# Mutating a minibinder against a Rap1a/Tai family immunity protein

The target is a Rap1a/Tai family immunity protein from Alphaproteobacteria, possibly a single domain of it. Its site combines largely hydrophobic helix surfaces with neighbouring loops.

Target sequence: MKKLALMLALAGGPAAAQMITANELYDICAQTTDVEVAECYAYATGAHEAFSDAGRLGGLDKYCPPREASNAEIPRLFGQYLRQNQNTADWGASTVIYLALLDAYPCQ

Starting binder, 69 residues: SVREELEELVERKEELREKLKDRKSPKVQQYIAIGDFKPAVESNASEETLREIKNLVRFLVRELEKEEA

Computed backbone of the complex, before any changes:
């Protein structure tokens, strides 16, 4: 399990994304401790923010959350996607979050 | 093929990650942290899924190459 200090390096562009799989993030997100809940939310929100910035810059396929969507839903959408796509368990967690958001928030 | 194109892009991204790993730009660090893509490339994922991943990696490589210059 990756440490909180490594996840905090996400603000500085952490290498941890290459060391954390979708299944490892799923295990973190399944915990109820304050630290792991915060780690889960921070990772998922950070990935979403990077993808949203990339979508605004163009060239990346976007997803379209409805106006009332909350970032707090992202861990749930990630977990739902992983349970339905267990073949992705050893893929990078941020990759699987991207696919989960594309699936959950198609642009009409 | 989509898988072959993705393999090339993933290798290029890994080169950029090593070259830029000490860059102090928060955006650069954010983009190199997005991954790991090798398991997906080596998987039996559908062409549609690989295409979505390819588009993501292509975008990341393009942005990182701007920072390399």
């Amino acid at each position: 399990m990756k440490k909180l200090a490594l996840m905090l390096a996400l603000a500085g562009g952490p290498a941890a994304a290459q060391m954390i799989t979708a299944n490892e993030l799923y295990d973190i997100c399944a915990q109820t401790t304050d630290v792991e809940v915060a780690e889960c939310y921070a990772y998922a929100t950070g990935a979403h923010e990077a993808f949203s910035d990339a979508g605004r810059l163009g060239g990346l396929d976007k997803y379209c959350p409805p106006r009332e969507a909350s970032n707090a839903e992202i861990p749930r959408l990630f977990g739902q996607y992983l349970r339905q796509n267990q073949n992705t368990a050893d893929w990078g967690a941020s990759t699987v979050i991207y696919l989960a958001l594309l699936d959950a928030y198609p642009c009409q | 093929s989509v898988r072959e194109e993705l393999e090339e892009l993933v290798e290029r991204k890994e080169e950029l990650r090593e070259k830029l790993k000490d860059r102090k730009s928060p955006k650069v660090q954010q983009y190199i942290a997005i991954g790991d893509f090798k398991p997906a490339v080596e998987s039996n994922a559908s062409e549609e899924t690989l295409r979505e991943i390819k588009n993501l990696v292509r975008f990341l490589v393009r942005e990182l190459e701007k920072e390399e210059a």

Every structure and binding outcome here is a computer prediction, not a measurement. Each round mutates the best design so far and is compared with it, and mutations are discarded unless described as kept. Target residues are marked as such, and all others are the binder's.

## Round 1: Q29F/D36S

Q29, in helix 2, grazes target G13 and P14, while loop residue D36 makes a backbone hydrogen bond with target G92. Does Q29F/D36S hurt or help binding?

It hurts, the prediction says. F29 finds no steady partner. S36 retains the backbone bond, but neighbouring G35 loses its bond to target S94, suggesting a disturbed loop.

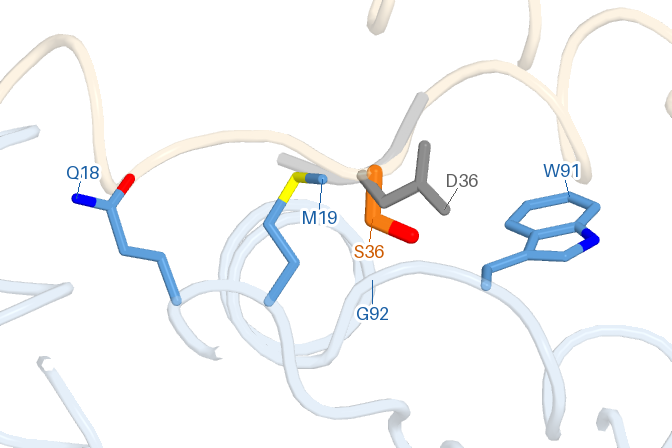
D36S near target W91 and G92, with the old side chain gray, the new one orange and target residues blue. Dashes in these pictures mark polar contacts in a single prediction; some don't hold up in repeat predictions, and the text doesn't count them.

## Round 2: A45L/E52V

Loop residue A45 rests on target W91, and E52, in helix 4, on target L102. Does A45L/E52V bind more tightly or more loosely?

More loosely, as modelled. L45 still meets target W91, but V52 only brushes its surroundings, and contacts made by D36, S43 and I53 disappear. Valine may be too short, or leucine may crowd the loop.

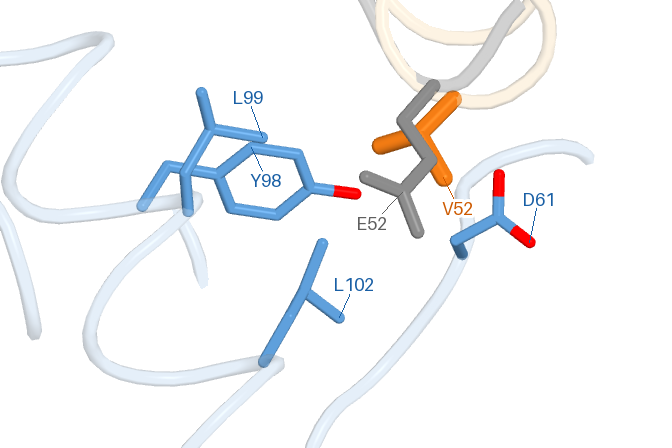
E52V beside target D61, Y98, L99 and L102.

## Round 3: I34L/F59E

Loop residue I34 touches target F51 and S94. F59, in helix 4, lies against target A54, L57, G58 and L60. What does I34L/F59E do to the complex?

It greatly strengthens the predicted complex, and both mutations are kept. L34 additionally reaches target A47 and A50, E59 retains target A54 and L60, and Y31 settles onto target A54. Leucine's branching may fit this hydrophobic patch better, though either mutation could be responsible.

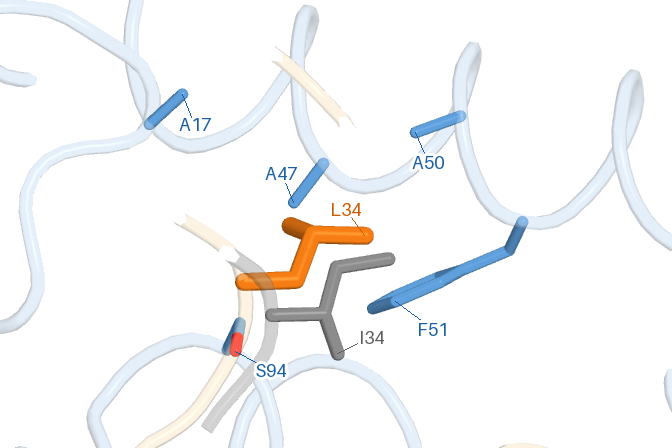
I34L among target A47, A50, F51 and S94.

## Round 4: Q30K/E52K

Q30, in helix 2, lies on target A50 and hydrogen-bonds to the backbone of target G46. E52 touches target L102. What is the expected effect of Q30K/E52K?

It is expected to enhance binding, and both mutations are kept. K30 stays on target A50 without the hydrogen bond, K52 spans target L99 and L102, and R51 gains a salt bridge to target D61. Lysine's long stem can cover leucines, and its charge may suit the acidic neighbourhood.

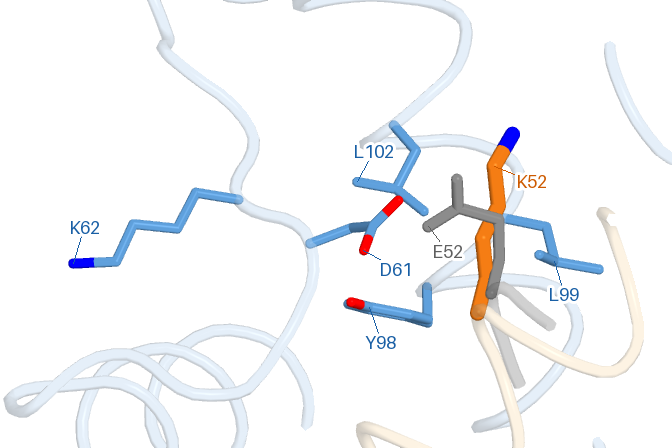
E52K near target D61, L99 and L102.

## Round 5: L56K/L60I

In helix 4, L56 sits against target F51 and Y98, while L60 skims target A54. Is L56K/L60I affinity-enhancing, affinity-reducing or neutral?

Strongly affinity-reducing, by prediction, with no reliable bound arrangement emerging. Burying lysine's charge against aromatic rings is the likely cost, though I60 may contribute.

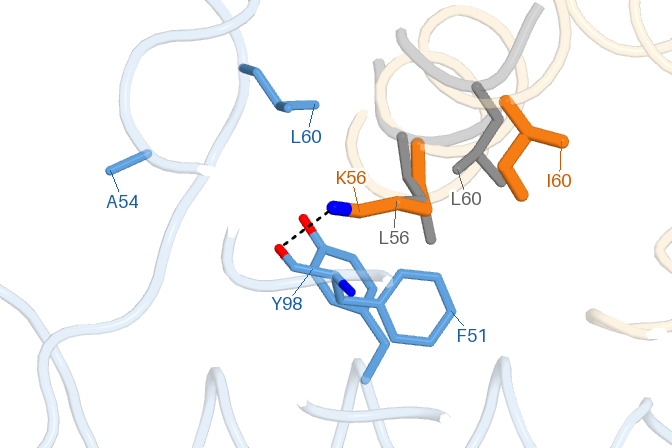
L56K/L60I with target F51, A54, L60 and Y98.

## Round 6: P39R/N55Y

P39, in helix 3, leans on target W91, and N55, in helix 4, on target L60. Does P39R/N55Y improve binding?

No, predicted binding is much worse. R39 touches target D90 and W91, Y55 turns to target D61, and R58 loses its hydrogen bond to the backbone of target G59. Losing proline's rigid ring or adding bulk beside the target loop could each unsettle the fit.

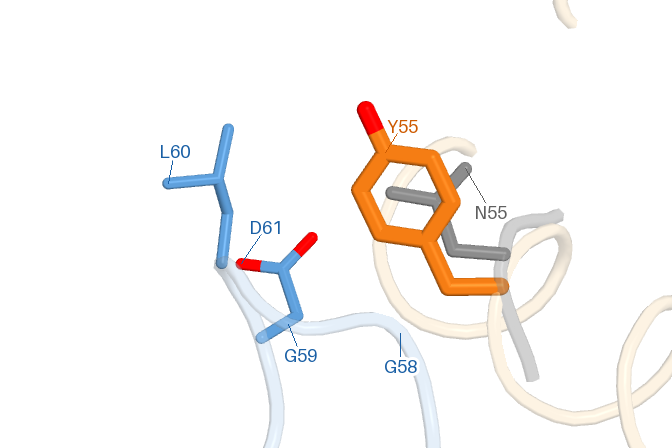
N55Y beside target G59, L60 and D61.

## Round 7: R17N/L56F

R17, in helix 1, lightly touches target M19, and L56 contacts target F51 and Y98. Does R17N/L56F hurt or help?

It hurts considerably in the model. N17 has no lasting contact. F56 adds target L60, but N55 loses that residue and E63 loses its salt bridge to target R56. The larger ring may push helix 4 out of place.

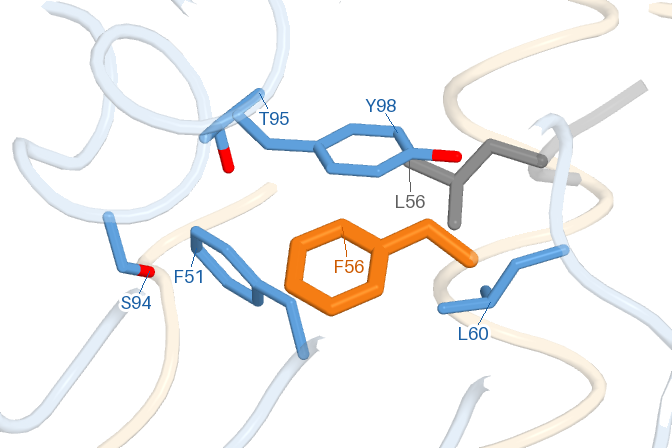
L56F among target F51, L60 and Y98.

## Round 8: L34M/K66Y

L34 covers target A47, A50 and F51, whereas K66, late in helix 4, has no steady contact. Is binding tighter or looser with L34M/K66Y?

It is predicted to be looser. M34 gives up target A47, and Y66 gains nothing. Unbranched methionine probably fills the patch less snugly than leucine.

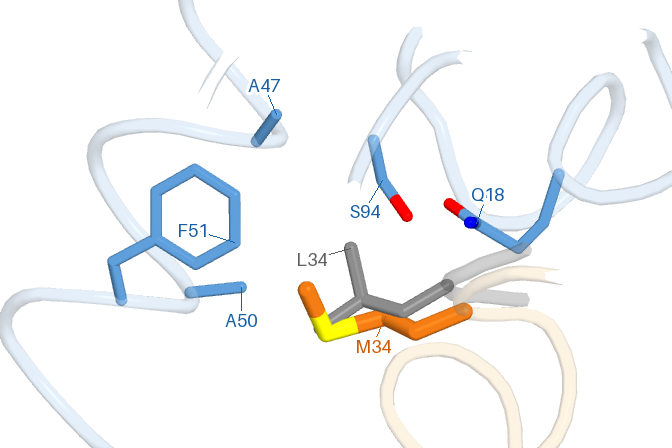
L34M with target A47, A50 and F51.

## Round 9: Y31R/R58L

Y31, in helix 2, hydrogen-bonds to target D53 and rests on target A54. R58, in helix 4, bonds to the backbone of target G59. What does Y31R/R58L do to the complex?

It sharply weakens the modelled complex. R31 only grazes tyrosine's partners, and L58 makes no steady contact. Losing both hydrogen bonds probably outweighs a new salt bridge from K30 to target E49.

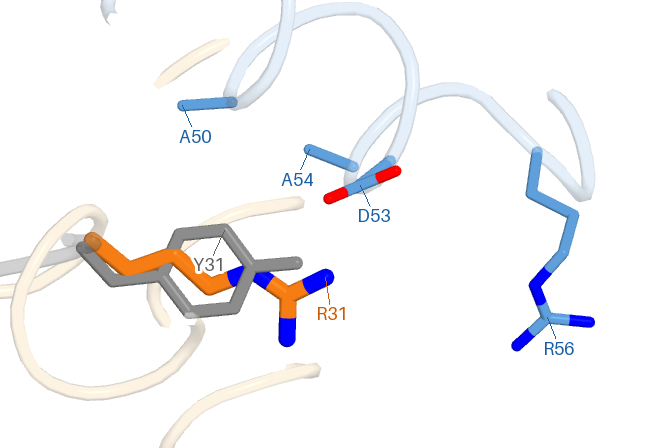
Y31R near target D53, A54 and R56.

## Round 10: P39G/R58I

P39 lies on target W91, and R58 bonds to the backbone of target G59. What effect should we expect from P39G/R58I?

It is expected to diminish binding greatly. G39 hardly reaches the tryptophan, I58 has no stable partner, and E63's salt bridge disappears. Glycine offers no side chain to pack and isoleucine no side-chain hydrogen bond donor, so both plausibly contribute.

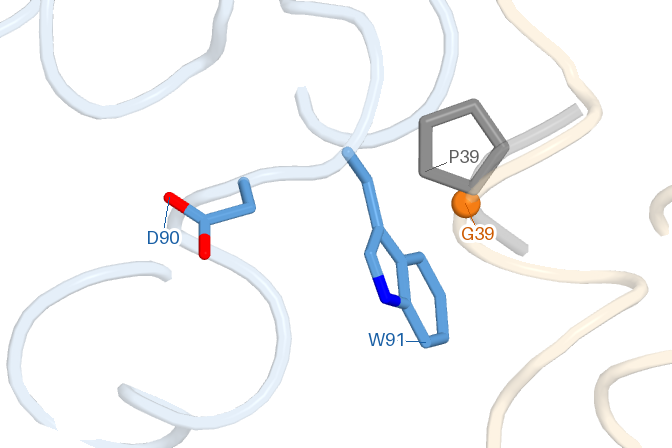
P39G beside target D90 and W91.

## Round 11: A33F/K52R

A33, in helix 2, has no regular partner, while K52 lies across target L99 and L102. How would you categorise A33F/K52R?

The prediction makes it affinity-reducing. F33 reaches target Q18, and R52 retains both leucines while adding salt bridges to target D61 and D103. However, L34 loses target A47 and E63 loses target R56, so the new contacts may come at the expense of the existing fit.

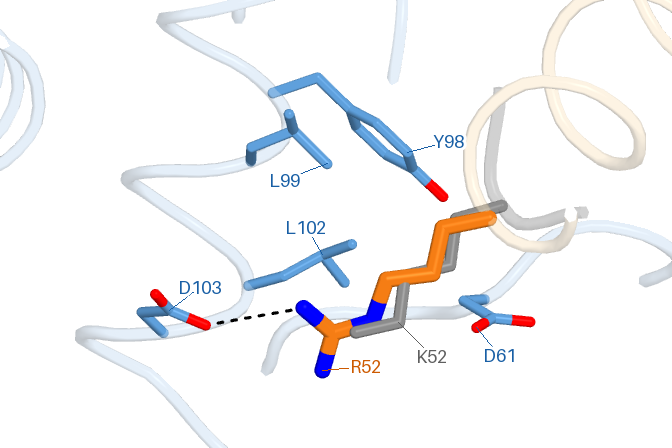
K52R with target D61, L99, L102 and D103.

## Round 12: Q29R/E59F

Q29 has no steady contact, and E59 now rests against target G59 and L60. Does Q29R/E59F improve binding?

No, computed binding is far worse. R29 stays unengaged. The restored F59 touches target A54, L57 and L60, but R58's hydrogen bond goes. Together with round 3, this suggests that glutamate suits this loop better than an aromatic ring does.

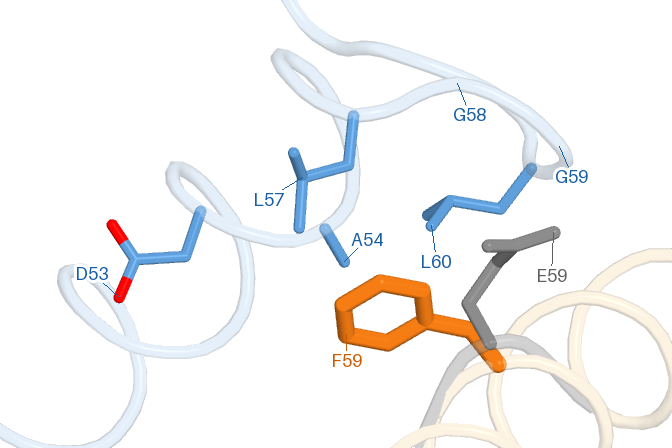
E59F beside target A54, L57, G59 and L60.

## Round 13: R17F/N55F

R17 brushes target M19, and N55 sits on target L60. Does R17F/N55F help or hurt?

It is predicted to hurt. F17 makes no steady contact, and F55 shifts to target G59, D61 and K62. Both D36 and R58 lose their hydrogen bonds to the target backbone. As in round 6, a ring at 55 may displace the target loop.

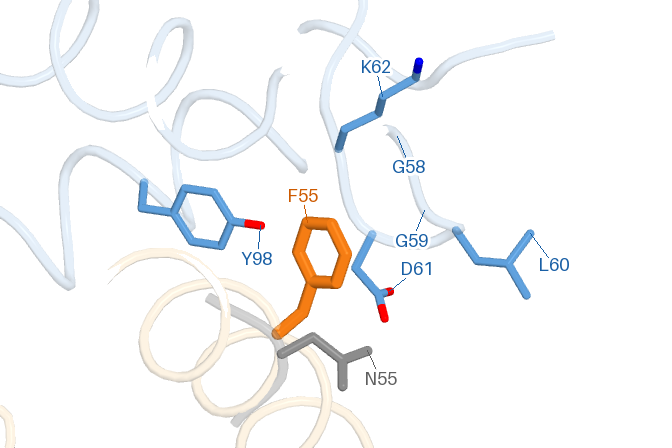
N55F along target G59, L60, D61 and K62.

## Round 14: I53T/N55Y

I53, in helix 4, contacts target T95 and L99, and N55 touches target L60. Does I53T/N55Y bind more tightly or more loosely?

Far more loosely, according to the model, which cannot place the binder with confidence. Smaller, polar threonine probably weakens the hydrophobic packing, but Y55 also featured in round 6's steep decline.

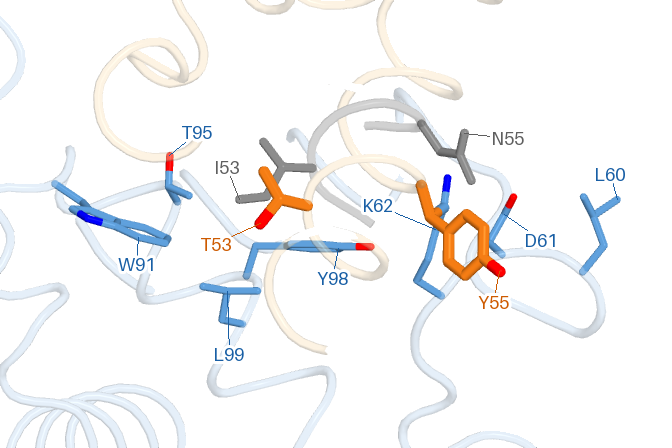
I53T/N55Y near target L60, D61, T95 and L99.

## Round 15: K27W/Y31N

K27, in helix 2, sits near the similarly charged target R56. Y31 engages target D53 and A54. What does K27W/Y31N do to the complex?

It weakens it, as computed. Neither new residue holds a contact. Any relief from charge repulsion seems insufficient to replace tyrosine's packing and hydrogen bond.

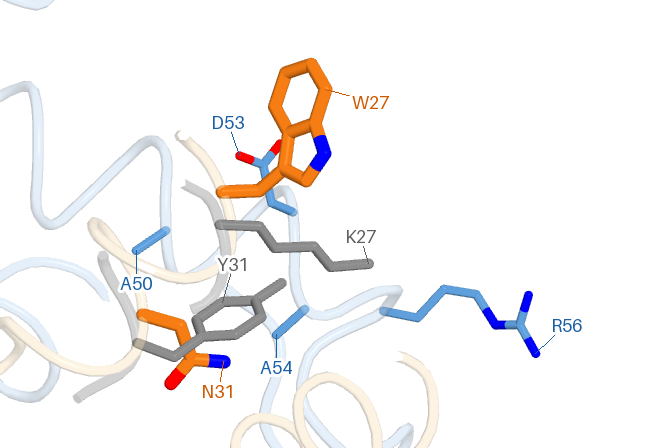
K27W/Y31N near target D53, A54 and R56.

## Round 16: A33K/N55D

A33 lacks a steady partner, and N55 rests on target L60. What is the expected effect of A33K/N55D?

It is expected to diminish binding. K33 meets target P14 and Q18, with a backbone hydrogen bond to the latter, but D36's backbone bond is lost. D55 leaves target L60 and merely grazes target K62, perhaps repelled by target D61.

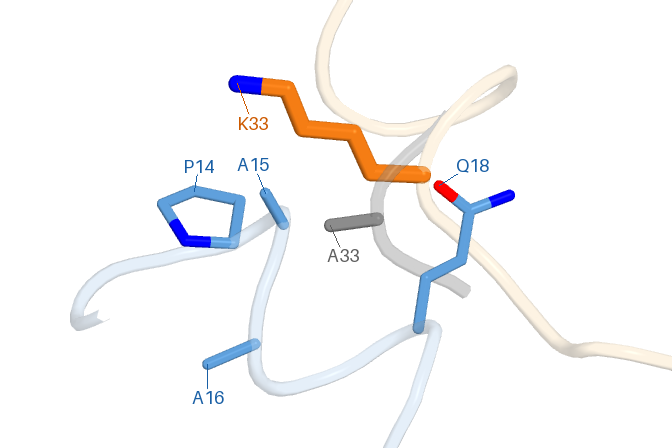
A33K beside target P14 and Q18.

## Round 17: L34A/E59Q

L34 covers target A47, A50 and F51, and E59 touches target G59 and L60. Is L34A/E59Q affinity-enhancing, affinity-reducing or neutral?

Strongly affinity-reducing, in the prediction. A34 makes only glancing contacts, Q59 moves to target A54, and E63's salt bridge is lost. Alanine probably leaves the patch underfilled, although glutamate's missing charge may also matter.

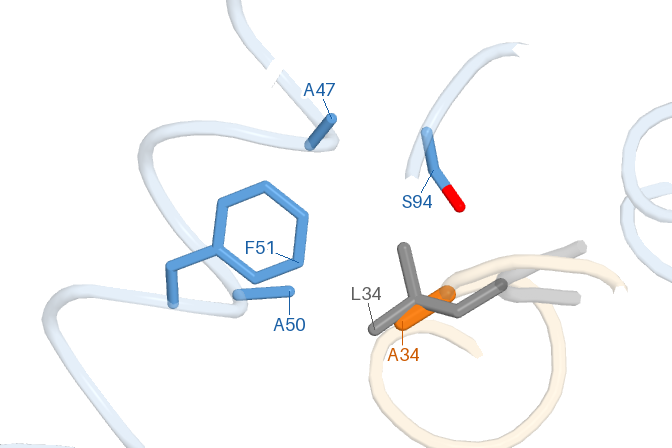
L34A with target A47, A50, F51 and S94.

## The final design: Q30K/I34L/E52K/F59E

The best design overall comes from round 4. It has a confidently modelled interface and is predicted to bind far better than the start.

Final sequence: SVREELEELVERKEELREKLKDRKSPKVQKYIALGDFKPAVESNASEETLRKIKNLVRELVRELEKEEA

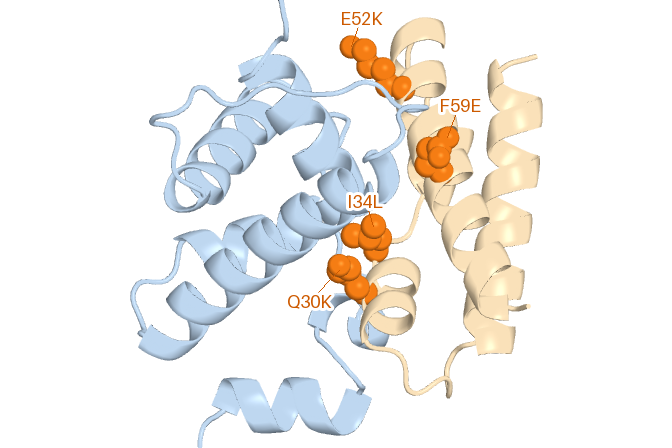
The whole final complex, with the target pale blue, the binder pale orange and side chains differing from the start as orange spheres.

## What this target wants from a binder

Since mutations came in pairs, preferences at single positions are inferences. The predictions favor well-fitted aliphatic side chains at the centre: L34 on target A47, A50 and F51, L56 on target F51 and Y98, and I53 on target T95 and L99. Compact P39, A40, S43, A45 and T49 surround target W91, while G35 and D36 make backbone hydrogen bonds to target S94 and G92.

At the rim, they favor side chains that combine packing with polarity: Y31 at target D53 and A54, K30 on target A50, K52 over target L99 and L102, and N55 and E59 against target L60. R58 bonds to the backbone of target G59, and R51 and E63 form salt bridges with target D61 and R56.

The predictions argue against charge or extra bulk at 56, smaller residues at 34 or 53, aromatic rings at 55 or 59, and replacing Y31, P39 or R58. New contacts from position 33 bring no predicted gain in the pairs tried, and preserving the existing fit appears to matter more than adding contacts.